# Substitutions at the interface of a minibinder with CheX

The target is the chemotaxis protein CheX from a Halanaerobiaceae bacterium.

Target sequence: MKATYINPIYIAAREVFQNMFSIELEREDLRVDEKIVPNHVINVSIGITGDLKGTIVFSFPEEMVFNLVEEMAGMEFKEFDTFMASAIGELANIITGNAMSNLSESGYSCNIVPPQITVGLNKSFSTASKQILIIPIQAGNKNFDLYISIKE

Starting binder: MRYETFELTEEHFRILARFVLRKIERALREFRRTKDPRARRRIRRRLRNLAKLFRRLLERYERSQ

All structures and binding effects described here are computed rather than measured, and may be mistaken.

## The two helices and the loop near target E90

R56I, in the binder's second helix, has a large positive predicted effect. The arginine lies against target I94 and G97; isoleucine keeps both contacts and adds N98. Nearby, binder K52 gains a hydrogen bond to target N98, binder R46 gains one to the backbone of target N19, and binder L53 reaches target V16. A compact, nonpolar side chain probably seats the helix better over the shallow surface around the glycine. This mutant becomes the parent, the design on which further substitutions are made.

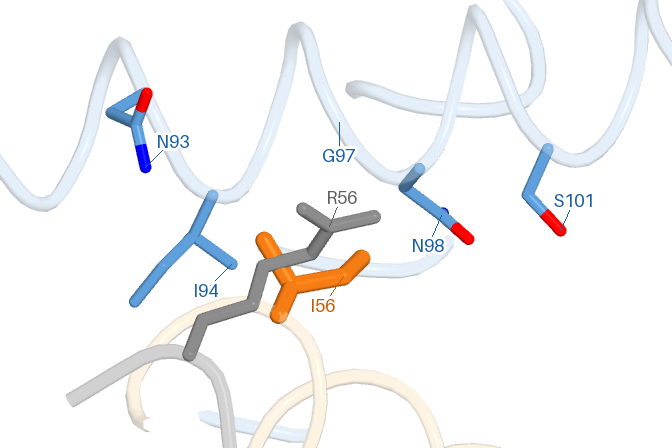
R56I with target N93, I94, G97, N98 and S101, showing the old side chain in gray, the new one in orange and target residues in blue. Here and below, any dashes link polar atoms that lie close in one sampled model; the discussion ignores those that don't recur across predictions.

F19L, in the first helix, sharply reduces predicted binding. The parent's phenylalanine nestles among target M20, F21, E71 and M72. The mutant cannot be placed reliably on the target, so its contacts are unknown, but leucine may be too small for this largely hydrophobic patch. F19 is kept.

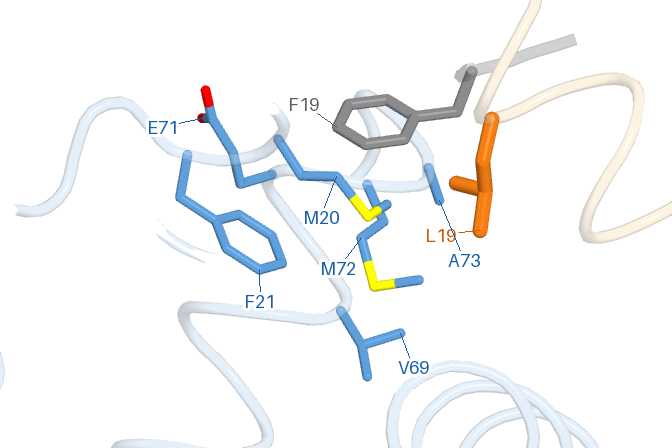
F19L with target M20, F21, E71 and M72.

For L8T, in the loop before the first helix, the predicted effect is strongly negative. Threonine retains leucine's contact with target E90 and even adds a hydrogen bond to it. However, binder H12 loses its hydrogen bond to target S86 and binder I56 leaves target I94, suggesting a wider disturbance that outweighs the new bond. Leucine stays.

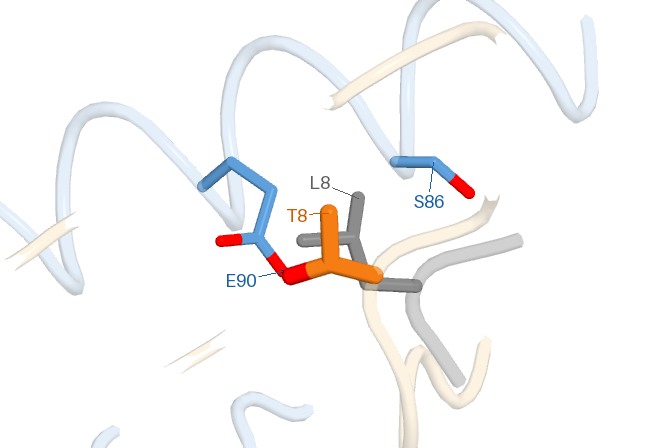
L8T beside target S86 and E90.

Predicted binding is reduced by R60L, in the second helix. Arginine rests against target E90 and N93 and forms a salt bridge with E90. Leucine touches N93 and I94 instead, while binder L53 and I56 both lose contact with I94. The new packing apparently cannot repay these losses and the missing charge pair, and R60 is retained.

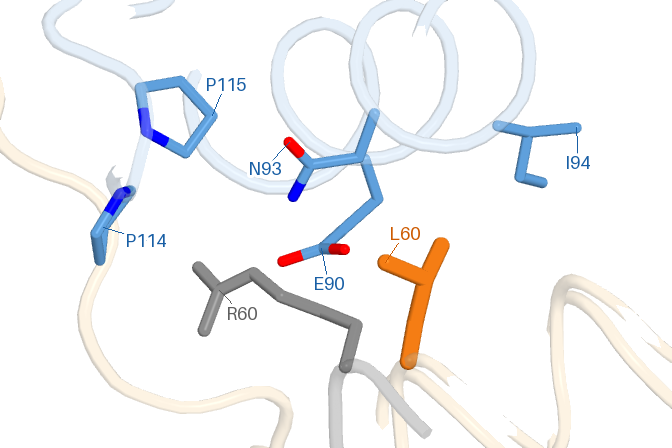
R60L with target E90, N93 and I94.

H12I, in the first helix, improves predicted binding. Histidine contacts target F83 and S86, with a hydrogen bond to the serine. Isoleucine gives up that bond but covers A87 and E90 as well, and binder E11 now meets F83. The broader packing seems to outweigh two further losses: the salt bridge from binder K23 to target E71, and the contact of binder I56 with target I94. The parent is now H12I/R56I.

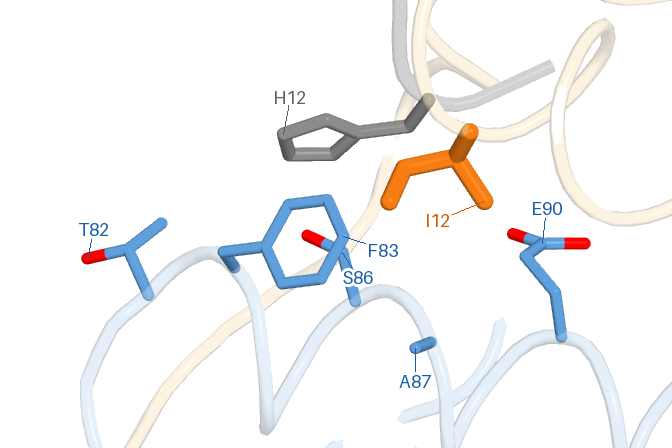
H12I with target F83, S86, A87 and E90.

At the same position, I12F has a negative predicted effect. The ring still touches target F83, S86 and A87 but misses E90, and binder E11 loses F83, although binder K23 recovers its salt bridge. Shape therefore appears to matter here along with hydrophobicity. Isoleucine is kept.

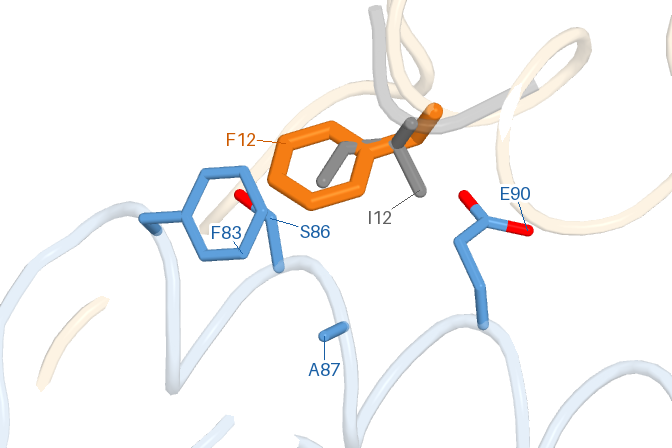
I12F with target F83, S86, A87 and E90.

## The strand edge and the helix faces

E4D, in the binder's strand, leaves predicted binding essentially unchanged. Glutamate only grazes target P115 and Q116, and the shorter aspartate grazes Q116 alone. With the charge conserved, little seems to be at stake, and the parent stands.

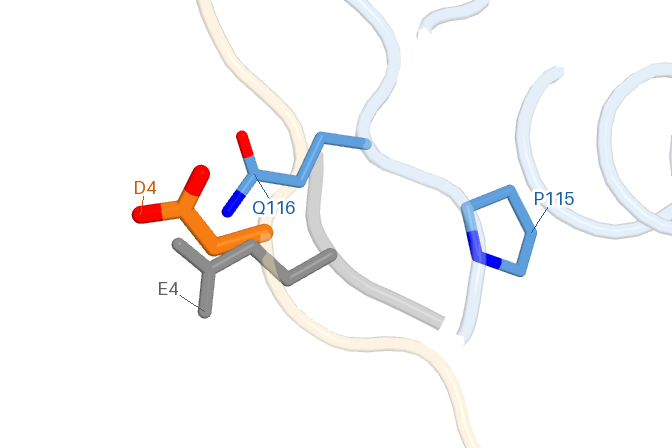
E4D beside target P115 and Q116.

T5H, in the loop just after the strand, is about neutral for predicted binding. Threonine touches target S86 and hydrogen-bonds to the backbone of P115, whereas histidine merely brushes P115. New contacts from binder E4 to target Q116 and from binder V20 to target M20 may compensate, though binder R60 also loses target N93. The substitution is not adopted.

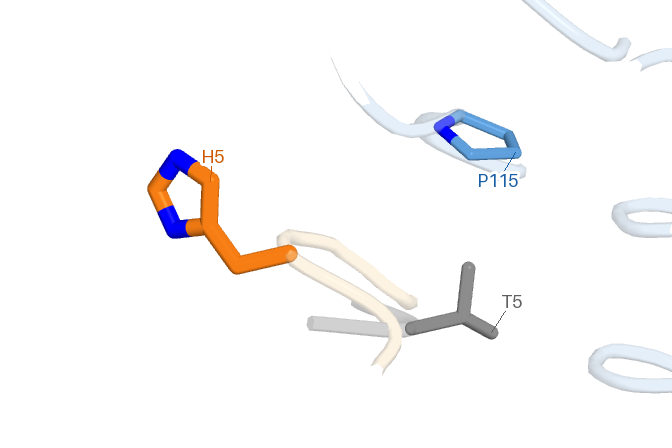
T5H near target P115, with the old binder superimposed on the new pose.

With K52F, in the second helix, predicted binding is reduced. Lysine donates hydrogen bonds to target N98 and N102. Phenylalanine lies against N98 and S101 but cannot replace those bonds, which suggests that this polar patch prefers a polar partner. K52 remains.

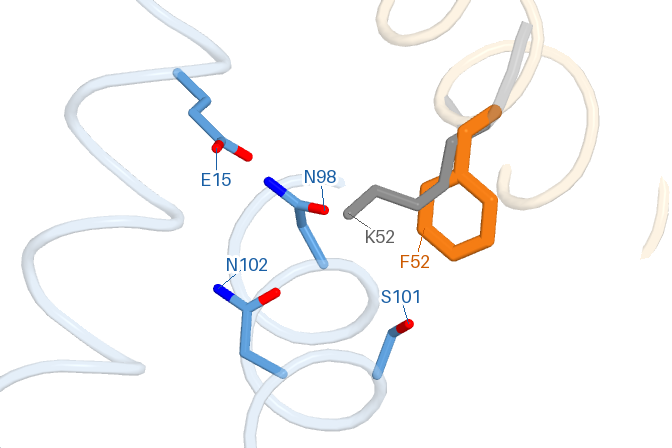
K52F with target E15, N98, S101 and N102.

The predicted effect of F19Q, in the first helix, is strongly negative. Glutamine keeps contact with target M72 and hydrogen-bonds to the backbone of E71, but abandons M20 and F21. Binder R46 also loses its bond to the backbone of target N19. A polar bond appears to be a poor exchange for the ring's broad packing, and the mutant is discarded.

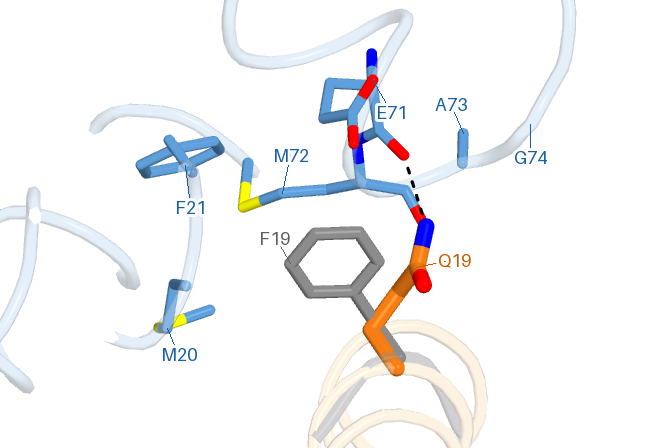
F19Q with target M20, F21, E71 and M72.

M1N, at the start of the strand, makes no appreciable difference to predicted binding. Both residues form the same main-chain hydrogen bond with target V119, which probably explains why the side chain matters little. The parent keeps methionine.

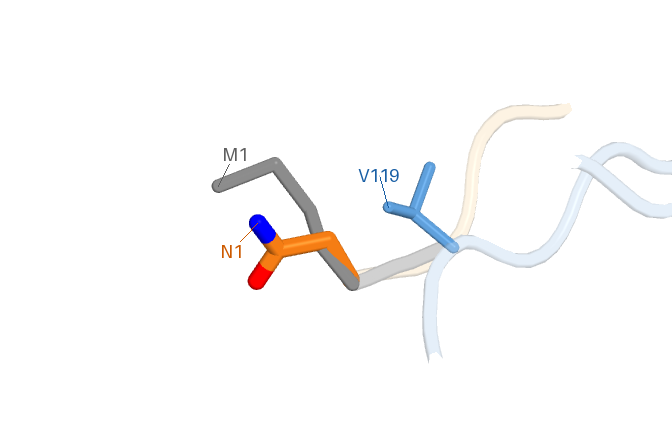
M1N beside target V119.

Predicted binding is also unchanged by F6W, in the loop. Tryptophan settles against target P114, which phenylalanine only skims in the parent. The added contact brings no evident benefit, and F6 stays.

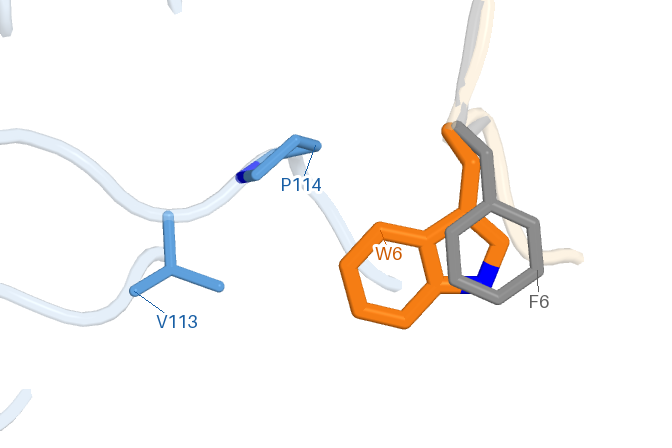
F6W with target V113 and P114.

## Around target N19, F83 and Q116

N49D, in the second helix, has a roughly neutral predicted effect. Asparagine makes marginal contact with target N19, while aspartate places its negative charge near that of target E15. Any repulsion seems minor, perhaps because water screens it. The parent is retained.

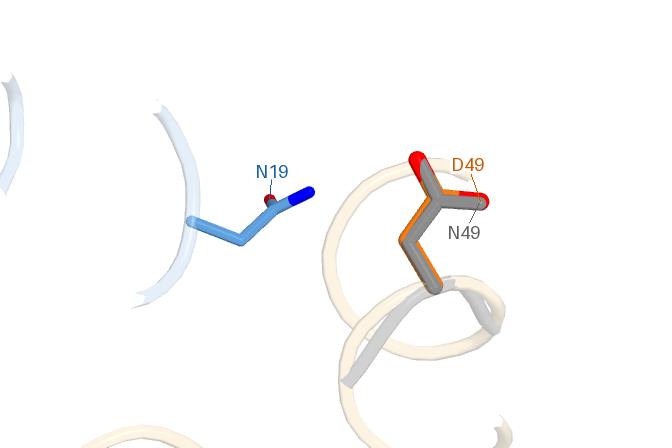
N49D beside target N19.

I12Y, in the first helix, greatly reduces predicted binding. Tyrosine holds on to target F83 and S86 but loses both A87 and E90, and binder E11 again parts from F83. Together with I12F, this suggests that bulky aromatic rings fit the site poorly, with the hydroxyl possibly adding to the strain. I12 stays.

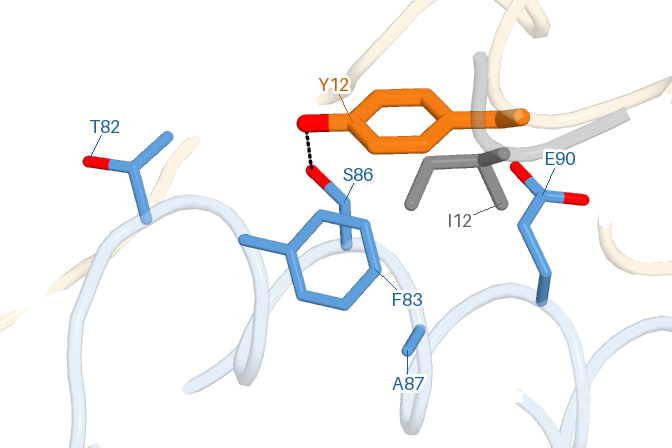
I12Y with target F83, S86, A87 and E90.

For F19D, further along that helix, the predicted effect is large and negative. Of the ring's contacts with target M20, F21, E71 and M72, aspartate preserves only the last. A short, charged side chain likely leaves the hydrophobic patch uncovered and is costly to draw out of water. The substitution is rejected.

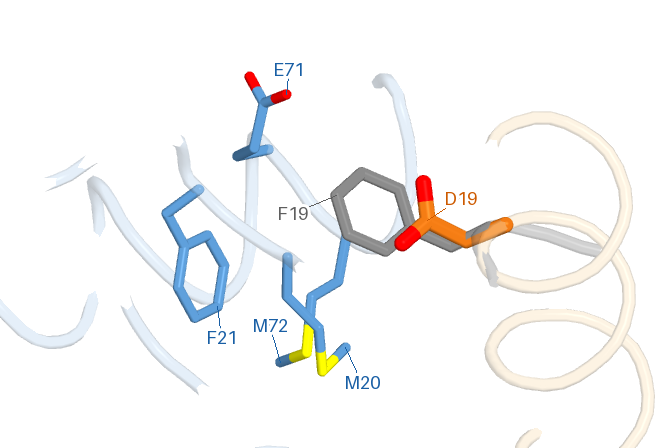
F19D with target M20, F21, E71 and M72.

R2I, in the strand, leaves predicted binding about where it was. Arginine lightly touches target I117 and T118, and isoleucine rests on Q116 instead. Elsewhere, binder I12 loses target A87 and binder R60 loses target N93. The mutant is not carried forward.

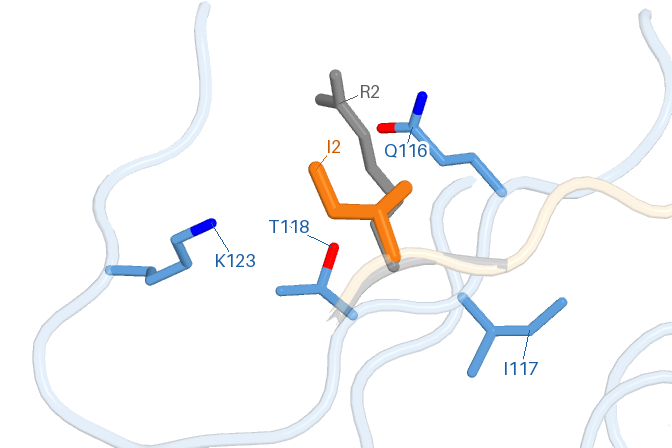
R2I with target Q116, I117, T118 and K123.

L53D, in the second helix, has a positive predicted effect. Leucine contacts target V16, M20, I94 and N98. Aspartate gives up V16, stays against M20 and I94, and accepts a hydrogen bond from N98. Farther away, binder E4 bonds to target Q116 and binder K23 regains its salt bridge with target E71, while binder E11 and I12 lose some packing. The bond to N98 may be what lets a charged residue suit this partly nonpolar site, though the distant changes could contribute. H12I/L53D/R56I becomes the parent.

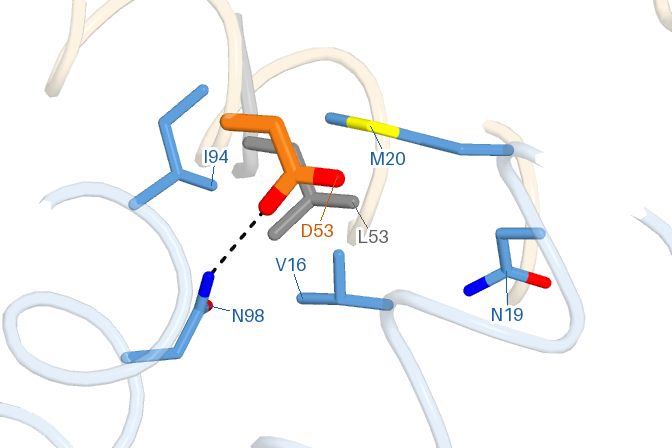
L53D with target V16, N19, M20, I94 and N98.

When R2I is made in this new parent, predicted binding is again unchanged. Faint contacts with target I117 and T118 are once more traded for packing against Q116, suggesting that either side chain serves at this strand position. Arginine is kept.

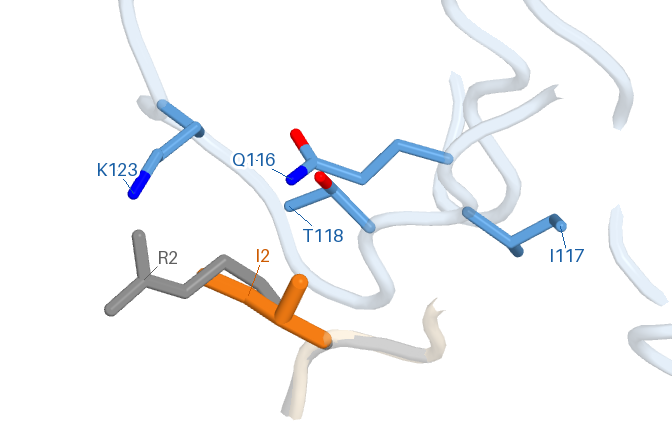
R2I beside target Q116, I117, T118 and K123.

The predicted effect of R46K, in the second helix, is negligible. Both long, positively charged side chains lie against target N19, consistent with their being interchangeable here. The parent keeps R46.

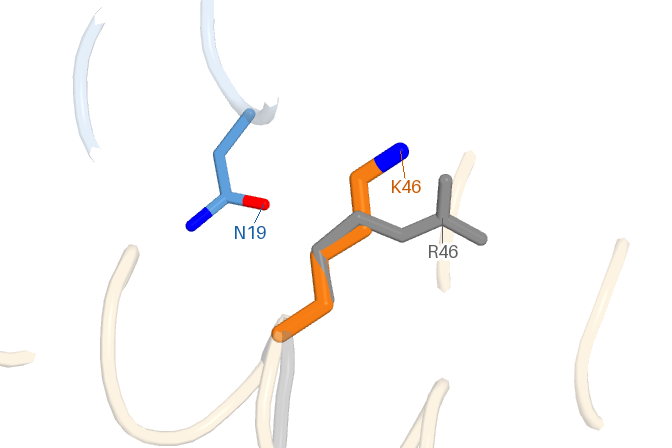
R46K beside target N19.

## The assembled interface

The best design overall is H12I/L53D/R56I, with predicted binding greatly improved over the starting binder and a confidently modelled interface.

Final binder: MRYETFELTEEIFRILARFVLRKIERALREFRRTKDPRARRRIRRRLRNLAKDFRILLERYERSQ

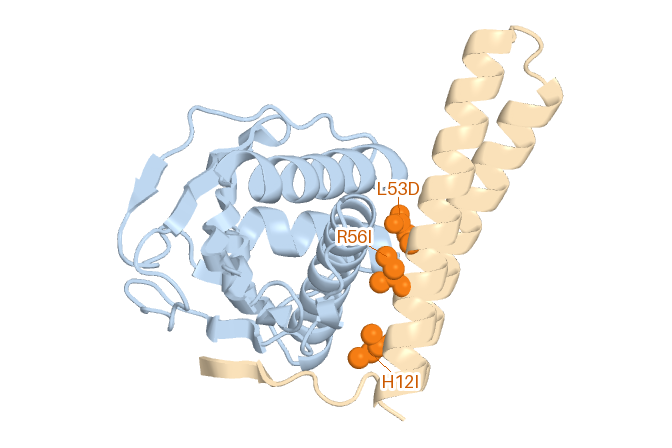
The whole final complex, with the target in pale blue, the binder in pale orange and the side chains that differ from the start as orange spheres.

On the binder's first helix, the predictions favor phenylalanine at position 19, against target M20, F21, E71 and M72; leucine, glutamine and aspartate are all very costly there. Position 12, beside target F83 and S86, does best with a compact, branched isoleucine, and less well with histidine, phenylalanine or tyrosine.

On the second helix, they favor isoleucine at 56, over target I94, G97 and N98, surrounded by polar partners: aspartate at 53 bonding to target N98, lysine at 52 donating a hydrogen bond (to target S101 in the final model), and arginine at 60 pairing with target E90. The hydrophobic alternatives at these three positions fare worse, as does threonine in place of the loop's L8.

The binder's strand pairs with target I117 and V119 through its backbone, and binder Y3 packs widely nearby, although no mutant tests it. The substitutions tried at binder positions 1, 2, 4, 5, 6, 46 and 49 matter little. Overall, the predictions favor matching nonpolar side chains to the shape of each site, and avoiding both polar replacements for F19 and hydrophobic ones for the polar partners around I56.